The binder, an antibody Fv, covers a patch of loops, strands and helices on an AMP-binding enzyme C-terminal domain-containing protein from Protostomia. All structures and outcomes here are computed predictions, and none is measured.

Target: MDKDGYLYFIGREKEMIIRGGVNIYPVEIKKTIVEHPSVAEAQVFSVPDDRHDEEICAWIKLKLNAPPCQAEDIKKFLADKLAFFKIPKHIRFVDQFITTTTGKVQKFKLYQVMANELKEAKK

Starting design: VH: QVQLQESGPGLVKPSQTLSLSCTVSGGSISSRGSTWSWIRQYPGKGLEWIGYIRYRGKTNYNPSLKSRITISQHTSENQFSLKLNSVTVADTAVYYCARLSSDFYSASALLIWGQGTMVTVSS VL: QSVLTQPPSASGSPGQSVTISCTGTSSNVGSKFGVSWYQHHPGKAPKLIISEVSYRLSGVPDRFSGSKSGNTASLTVSGLQAEDEAEYYCSSLDKNFRHVFGGGTKLTVL

In silico complex, binder last:
Amino acid sequence: MDKDGYLYFIGREKEMIIRGGVNIYPVEIKKTIVEHPSVAEAQVFSVPDDRHDEEICAWIKLKLNAPPCQAEDIKKFLADKLAFFKIPKHIRFVDQFITTTTGKVQKFKLYQVMANELKEAKK
Amino acid sequence: QVQLQESGPGLVKPSQTLSLSCTVSGGSISSRGSTWSWIRQYPGKGLEWIGYIRYRGKTNYNPSLKSRITISQHTSENQFSLKLNSVTVADTAVYYCARLSSDFYSASALLIWGQGTMVTVSS
Amino acid sequence: QSVLTQPPSASGSPGQSVTISCTGTSSNVGSKFGVSWYQHHPGKAPKLIISEVSYRLSGVPDRFSGSKSGNTASLTVSGLQAEDEAEYYCSSLDKNFRHVFGGGTKLTVL
């Protein structure tokens, strides 16, 4: 195990979420979400927010045959493991992620979908 | 290496406006993800957070002081400032400027501090 | 609203261990994993020593450690040395991303 039990990524600033002046790294949140027994995959990214500049969004794919799971179940799970300012405000459950032809998840397209939906909801 | 230095008058008369500046060196006040804070310590008392300004200029203030505080950026001088209106003897304190950490495991903590400047409010 | 409660003083002899508590309310203890500890020697700037409950900053001696239980974070200083005599503050963010400090603990080395 390294000194603090974490892997340090080159380029982490490119994926940094700035929520209410706090620099937040999606990899920490993603790793914690996938510890939930019902979760198969997660993607964590920022979306625009009027109050905090950015907000944390998580898209979650549940395991096949997982019991019903609501956003509040995930938030409760995370509350025992993460500081409150790292808990995603927006949680969406999906059957599949938006991917490239090689199967790589396109996080920028997830951002575009969420940003547009949040913009439309304000109307 | 980012360094901070407070400057301003050491003596201010009651009812006047206290004006302090914090000069940033070794980094830019406008760097993405930077958050710049003012903190004070009353004689014989504990630390009190006053407020911060984020790199894009949005502020957050201690509610107990909000009506009297203005924190501003001065990008051309690489400084940020504190104005505290209508001071009384209760505003006598050591004033510190500080930068919020951008590190992975300390993102909510004040890592880099100035040396502090004593401000006395007296007739 | 958010209050972080620390004992006003603590003491120990050189070589002993001392633990300083920081107890929050439910509104700020929900951020108990975001608790930080600062060491403040008179005449100097505060120094961040522990963040996120237990992460020790670079250059901080390993005799400083942080932990939590329930709504209480703890700073433990083992192998107490004269230079550890200082004020110690816990801090966290509230739900509005504002900093809150505990009242501070004056640690005396006997």

Numbering runs sequentially along each chain. Binder residues are labelled heavy-chain or light-chain, and all others are the target's. Each candidate is compared with the parent sequence, the best design so far, which stays unless a replacement is stated.

## Candidate 1

Q: Heavy-chain Arg32 contacts Met16 and Ile18 and pairs with Glu54, heavy-chain Gly33 hydrogen-bonds to Asn23, and heavy-chain Ser108 meets Phe85. How does heavy-chain R32K+G33T+S108E fare?

A: It underperforms in silico. The threonine adds contact with Met16 and the glutamate still meets Phe85, but the lysine only grazes Ile18. Losing arginine's salt bridge and hydrogen bond may contribute.

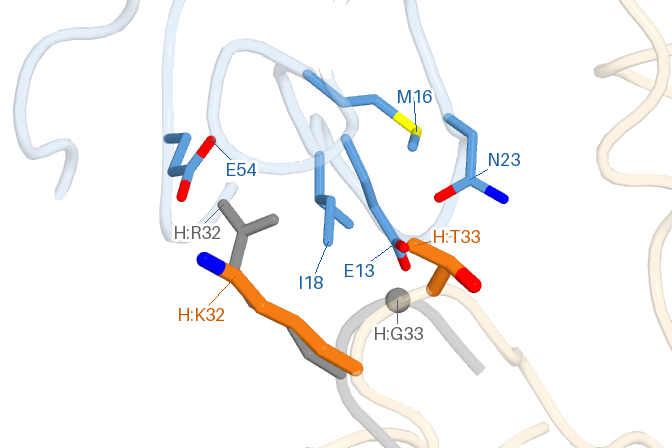
Heavy-chain R32K+G33T near Met16, Ile18, Asn23 and Glu54, with old side chains gray, new ones orange and target residues blue. Each close-up shows one of several predicted models, with close polar atoms joined by dashes; the text goes by what most predictions agree on, which may be fewer bonds.

## Candidate 2

Q: Light-chain Asp94 just brushes Phe84. What does D94V do?

A: It is predicted to be harmful. Valine gets no better hold on Phe84, and heavy-chain Ser102 loses its backbone hydrogen bond to Tyr25, so the cost may be indirect.

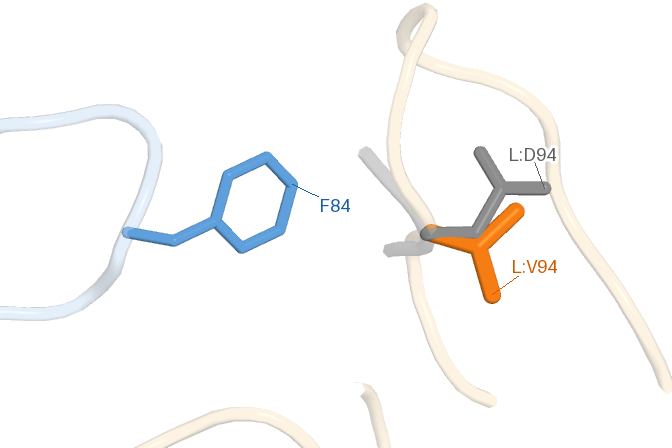
Light-chain D94V beside Phe84.

## Candidate 3

Q: Light-chain Lys95 also grazes Phe84. What follows from K95R?

A: A predicted gain, making this the parent sequence. The arginine rests against Phe84, as light-chain Phe97 now does too. Its flat guanidinium group probably covers an aromatic ring better than lysine's tip.

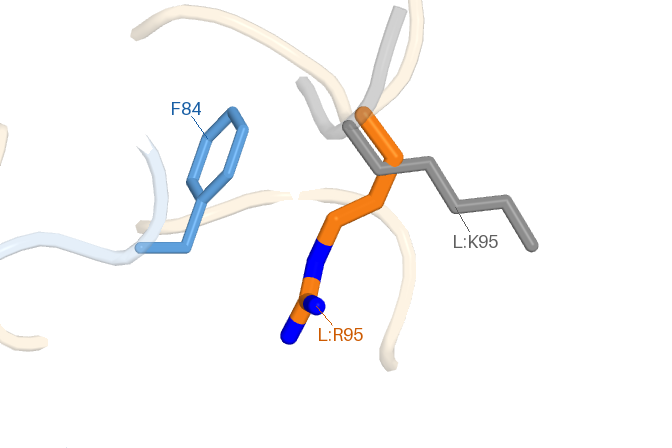
Light-chain K95R beside Phe84.

## Candidate 4

Q: Heavy-chain Tyr52 hydrogen-bonds to the Gly20 backbone, and light-chain Leu93 lies against Phe84 and Phe85. What about heavy-chain Y52N + light-chain L93R?

A: The pair is inferior by the score. The asparagine loses contact, and the arginine leaves both rings, only skimming Val22. Shorter reach at one site or charge in a hydrophobic patch could be responsible.

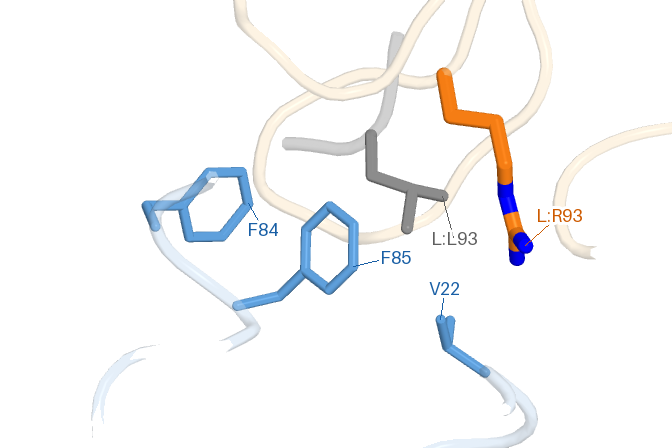
Light-chain L93R with Val22, Phe84 and Phe85.

## Candidate 5

Q: Heavy-chain Tyr55 leans on Ile18, and light-chain Arg95 on Phe84. How does heavy-chain Y55H + light-chain R95Y compare?

A: It scores about level. The histidine loosens from Ile18, while the new tyrosine still covers Phe84. A broad, flat group may matter more than charge at light-chain 95.

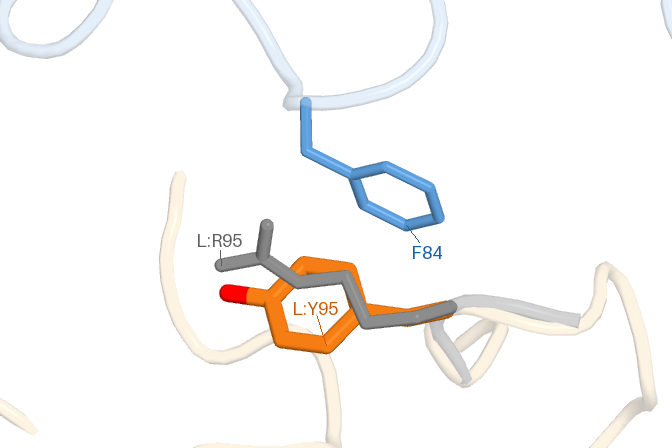
Light-chain R95Y beside Phe84.

## Candidate 6

Q: Light-chain Lys32 pairs with Asp80, and light-chain Phe33 lies along Asp80 to Ala83. What happens with light-chain K32L+F33N?

A: It outperforms in silico and becomes the parent sequence. The leucine makes no lasting contact, but the asparagine hydrogen-bonds to the Ala79 and Leu82 backbones and touches Ala83. Exposed backbone plausibly suits a small amide, though neither mutation is tested alone.

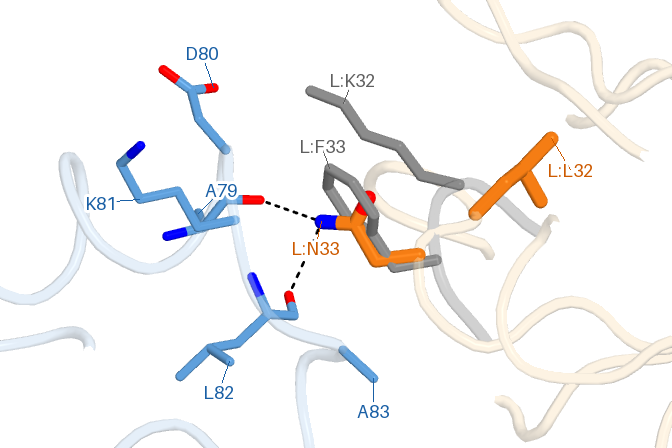
Light-chain K32L+F33N along Ala79 to Ala83.

## Candidate 7

Q: Heavy-chain Arg56 grazes Asp53, while light-chain Phe97 nestles among Arg19, Gly20, Val22, His52, Phe84 and Phe85. Where does heavy-chain R56D + light-chain F97I land?

A: It scores below the parent sequence. The isoleucine reaches only Gly21 and Val22, and the new aspartate sits near Asp53. An underfilled pocket and charge repulsion are both plausible causes.

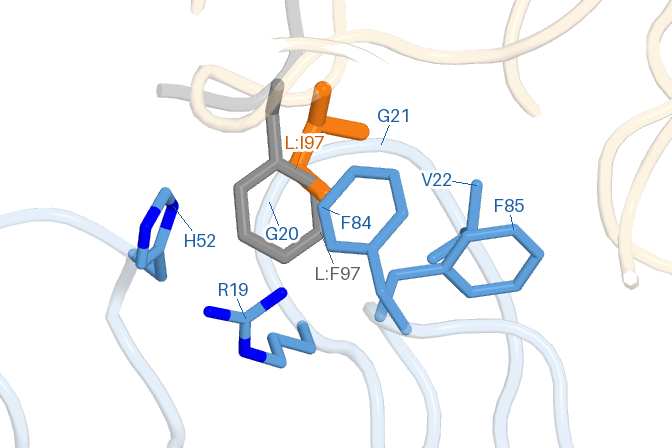
Light-chain F97I among Arg19, Gly20, Val22, His52, Phe84 and Phe85.

## Candidate 8

Q: Heavy-chain Arg54 covers Gly20 and Gly21 and pairs with Asp53, light-chain Asp94 brushes Phe84, and light-chain Phe97 fills its pocket. What comes of heavy-chain R54K + light-chain D94S+F97H?

A: A large predicted loss. The binder cannot be placed reliably, so no new contacts are available to explain it.

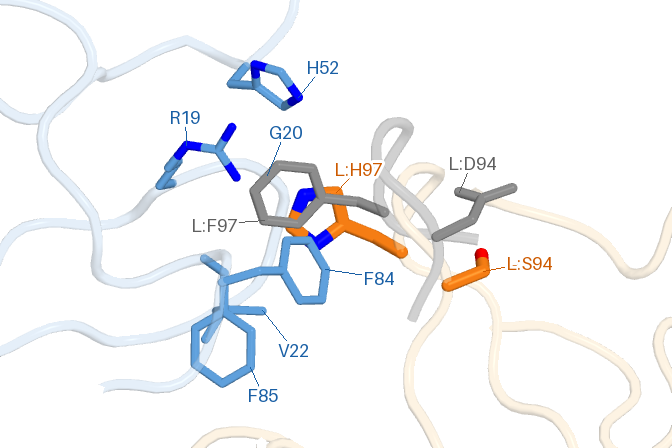
Light-chain D94S+F97H with Arg19, Val22, His52, Phe84 and Phe85.

## Candidate 9

Q: Light-chain Glu52 sits near Glu28 and forms a salt bridge with Lys86, and light-chain Asn96 hydrogen-bonds to Arg51. How does light-chain E52Q+N96Q do?

A: It scores far below the parent sequence. Neither glutamine holds the target, and heavy-chain contacts with Val22 and Phe85 lapse. These polar links may help seat the whole binder.

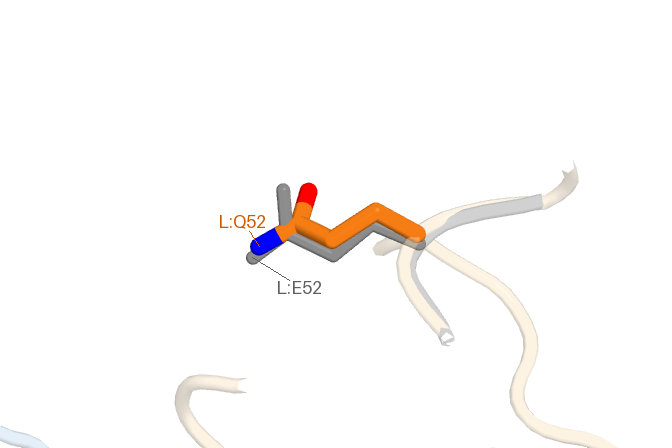
Light-chain E52Q, with the old binder laid onto the new pose and no target residue near enough to draw.

## Candidate 10

Q: Heavy-chain Arg54 pairs with Asp53, heavy-chain Phe104 touches Tyr25 and Glu28, and light-chain Glu52 pairs with Lys86. What about heavy-chain R54Y+F104L + light-chain E52D?

A: It is far inferior by the score. The tyrosine touches Asp53 without an opposing charge, although heavy-chain Arg56 picks up that pairing. The leucine keeps only Glu28, and the aspartate seems too short to reach Lys86. Blame cannot be divided.

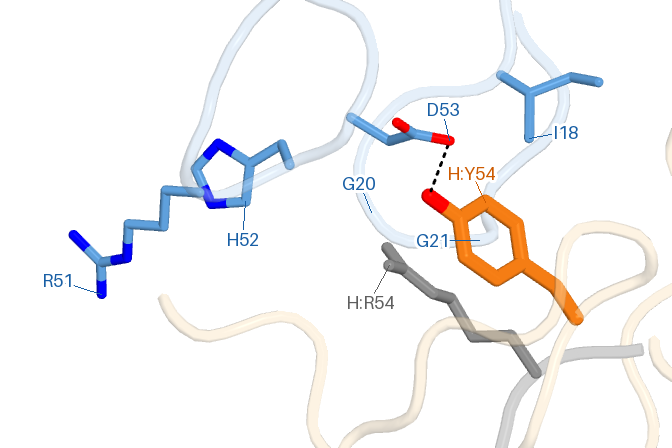
Heavy-chain R54Y near Gly20, Gly21 and Asp53.

## Candidate 11

Q: Heavy-chain Ser108 sits against Phe85. What does S108V change?

A: It is predicted to be very harmful. Valine touches both Val22 and Phe85, but heavy-chain Leu100 loses Val22, and hydrogen bonds to Asn23 and Ala79 disappear. The branched side chain probably crowds a tight spot.

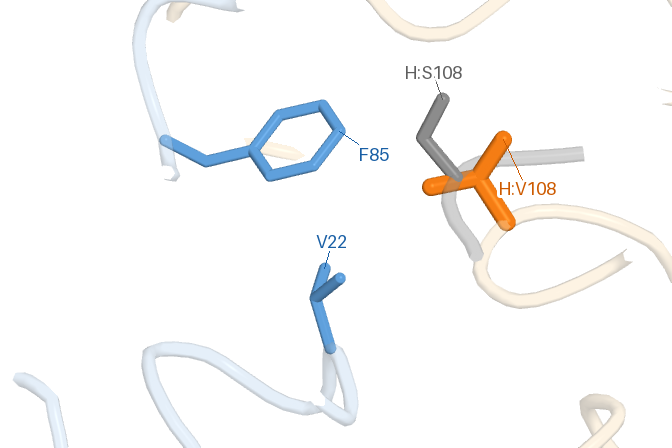
Heavy-chain S108V with Val22 and Phe85.

## Candidate 12

Q: In this parent sequence, heavy-chain Arg32 lies near Arg12, pairs with Glu15 and touches Ile18, while light-chain Leu93 meets Phe84 and Phe85. How does heavy-chain R32M + light-chain L93F fare?

A: It underperforms in silico. The methionine touches Arg12 and Ile18 but cannot form a salt bridge. The new phenylalanine keeps both rings and adds Val22, so the lost charge pair is the more visible suspect.

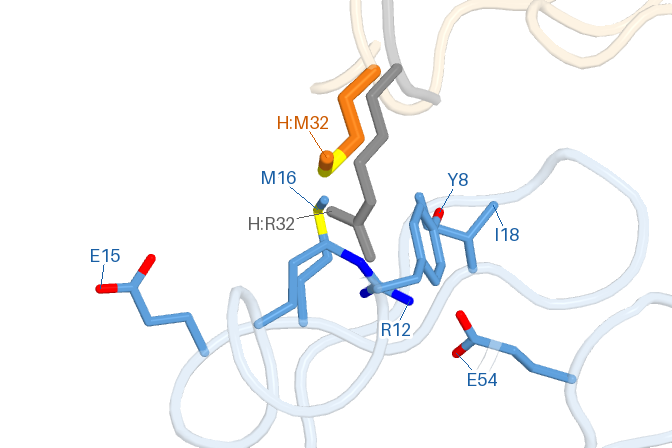
Heavy-chain R32M near Arg12, Glu15 and Ile18.

## Candidate 13

Q: Light-chain Leu93 and light-chain Phe97 both touch Phe84 and Phe85. What follows from light-chain L93V+F97Y?

A: A large predicted loss, with no trustworthy placement of the binder. A shorter side chain and an added hydroxyl might disturb the hydrophobic cluster, but that is conjecture.

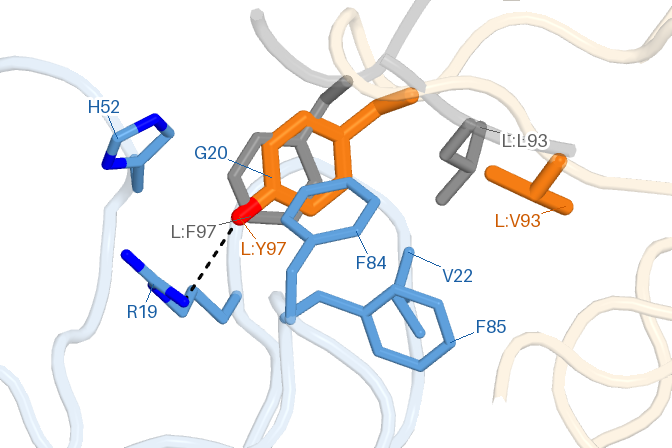
Light-chain L93V+F97Y with Gly20, Val22, His52, Phe84 and Phe85.

## Candidate 14

Q: Light-chain Ser31 skims Ala79 and Leu82. What does S31K do?

A: It is predicted to be harmless, without a gain. The lysine forms a salt bridge with Asp80, perhaps too exposed to water to add much.

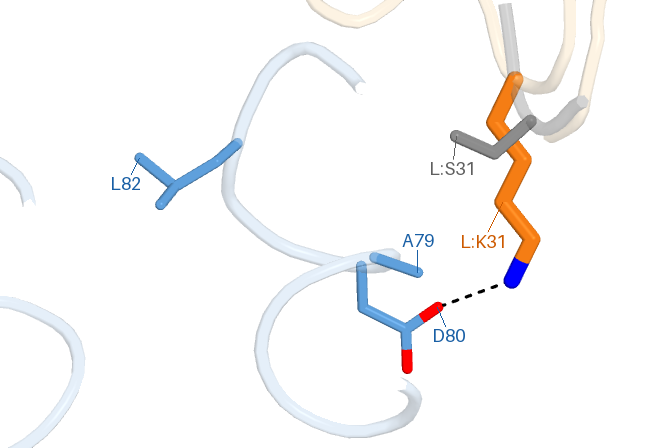
Light-chain S31K near Ala79, Asp80 and Leu82.

## Candidate 15

Q: Light-chain Asn96 hydrogen-bonds to Arg51. How does N96D compare?

A: The two score about the same. A salt bridge replaces the hydrogen bond, suggesting that either short polar partner suits Arg51.

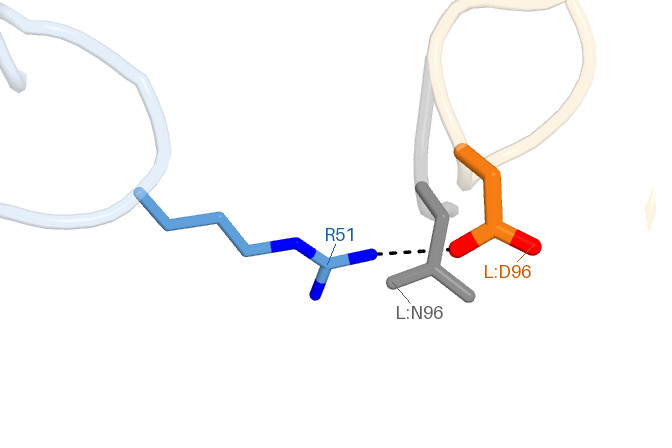
Light-chain N96D beside Arg51.

## Candidate 16

Q: Heavy-chain Tyr52 hydrogen-bonds to Gly20, heavy-chain Ser102 does so to Tyr25, and light-chain Leu93 touches Phe84 and Phe85. What about heavy-chain Y52H+S102D + light-chain L93A?

A: It scores below the parent sequence. The aspartate preserves the backbone bond to Tyr25, but the histidine only grazes Gly20 and the alanine loses Phe84. The smaller side chains probably leave gaps.

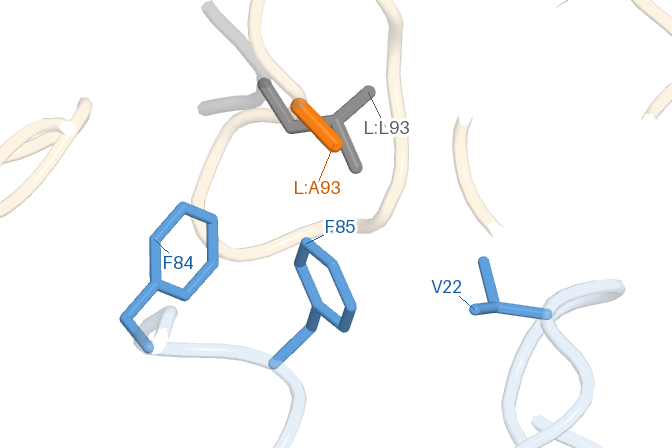
Light-chain L93A with Val22, Phe84 and Phe85.

## Candidate 17

Q: Heavy-chain Tyr105 has no lasting contact, heavy-chain Ala107 brushes Val22 and Asn23, and light-chain Gly34 grazes Ala83. What happens with heavy-chain Y105R+A107Q + light-chain G34T?

A: It is superior by the score and becomes the parent sequence. The glutamine hydrogen-bonds to the Asn23 backbone and lies against Tyr25 and Phe85. The threonine meets Phe84 and Phe85, and light-chain Leu32 gains a backbone hydrogen bond with Phe84. Filling these spaces may outweigh some lost contacts and the arginine's closeness to positive Lys86, though no mutation is isolated.

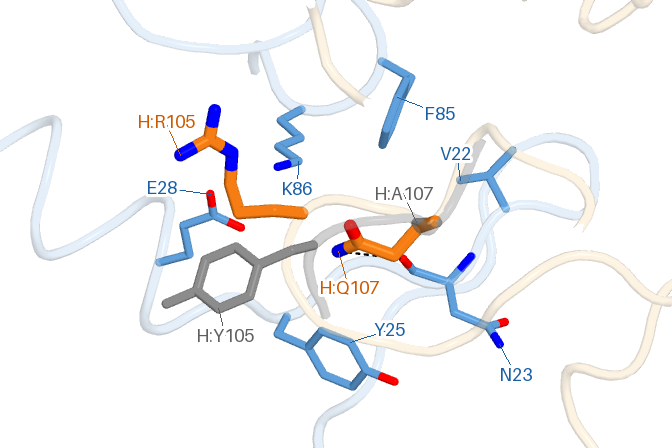
Heavy-chain Y105R+A107Q near Asn23, Tyr25, Phe85 and Lys86.

## What the predictions favor

Candidate 17 is the best overall, carrying heavy-chain Y105R+A107Q and light-chain K32L+F33N+G34T+K95R. It scores far above the starting design, and its interface is modelled with confidence.

Final design: VH: QVQLQESGPGLVKPSQTLSLSCTVSGGSISSRGSTWSWIRQYPGKGLEWIGYIRYRGKTNYNPSLKSRITISQHTSENQFSLKLNSVTVADTAVYYCARLSSDFRSQSALLIWGQGTMVTVSS VL: QSVLTQPPSASGSPGQSVTISCTGTSSNVGSLNTVSWYQHHPGKAPKLIISEVSYRLSGVPDRFSGSKSGNTASLTVSGLQAEDEAEYYCSSLDRNFRHVFGGGTKLTVL

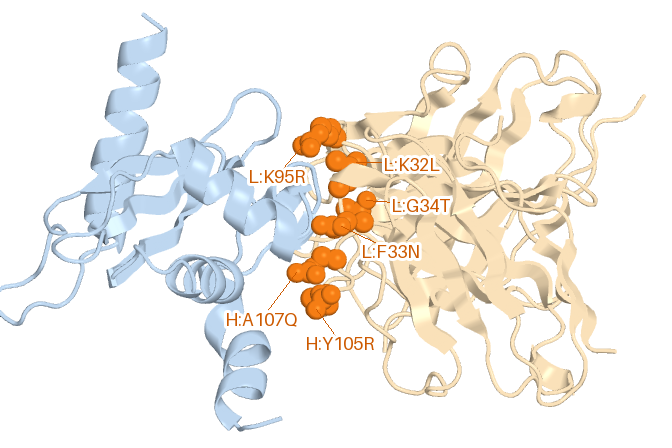
The final complex, with the target pale blue, the binder pale orange and side chains that differ from the start as orange spheres.

The predictions favor close coverage of the target's Val22, Phe84 and Phe85. That means phenylalanine at light-chain 97, leucine at light-chain 93, a broad side chain such as arginine at light-chain 95, and a small serine at heavy-chain 108. Glutamine at heavy-chain 107 and threonine at light-chain 34 appear to fill the remaining space.

Around this core, they favor hydrogen bonds to the target's backbone, from heavy-chain Tyr52 to Gly20 and from light-chain Asn33 to Ala79. They also favor long charged side chains: heavy-chain Arg32 for Glu54 or Glu15, heavy-chain Arg54 for Asp53, and light-chain Glu52 for Lys86. Arg51 accepts asparagine or aspartate at light-chain 96.

They argue against valine at heavy-chain 108 or light-chain 94, each tested alone. Less certainly, since these mutations come in groups, they argue against replacing light-chain Phe97 or Leu93 and against shortening or neutralizing the long charged side chains. An extra contact or salt bridge does not by itself ensure a predicted gain.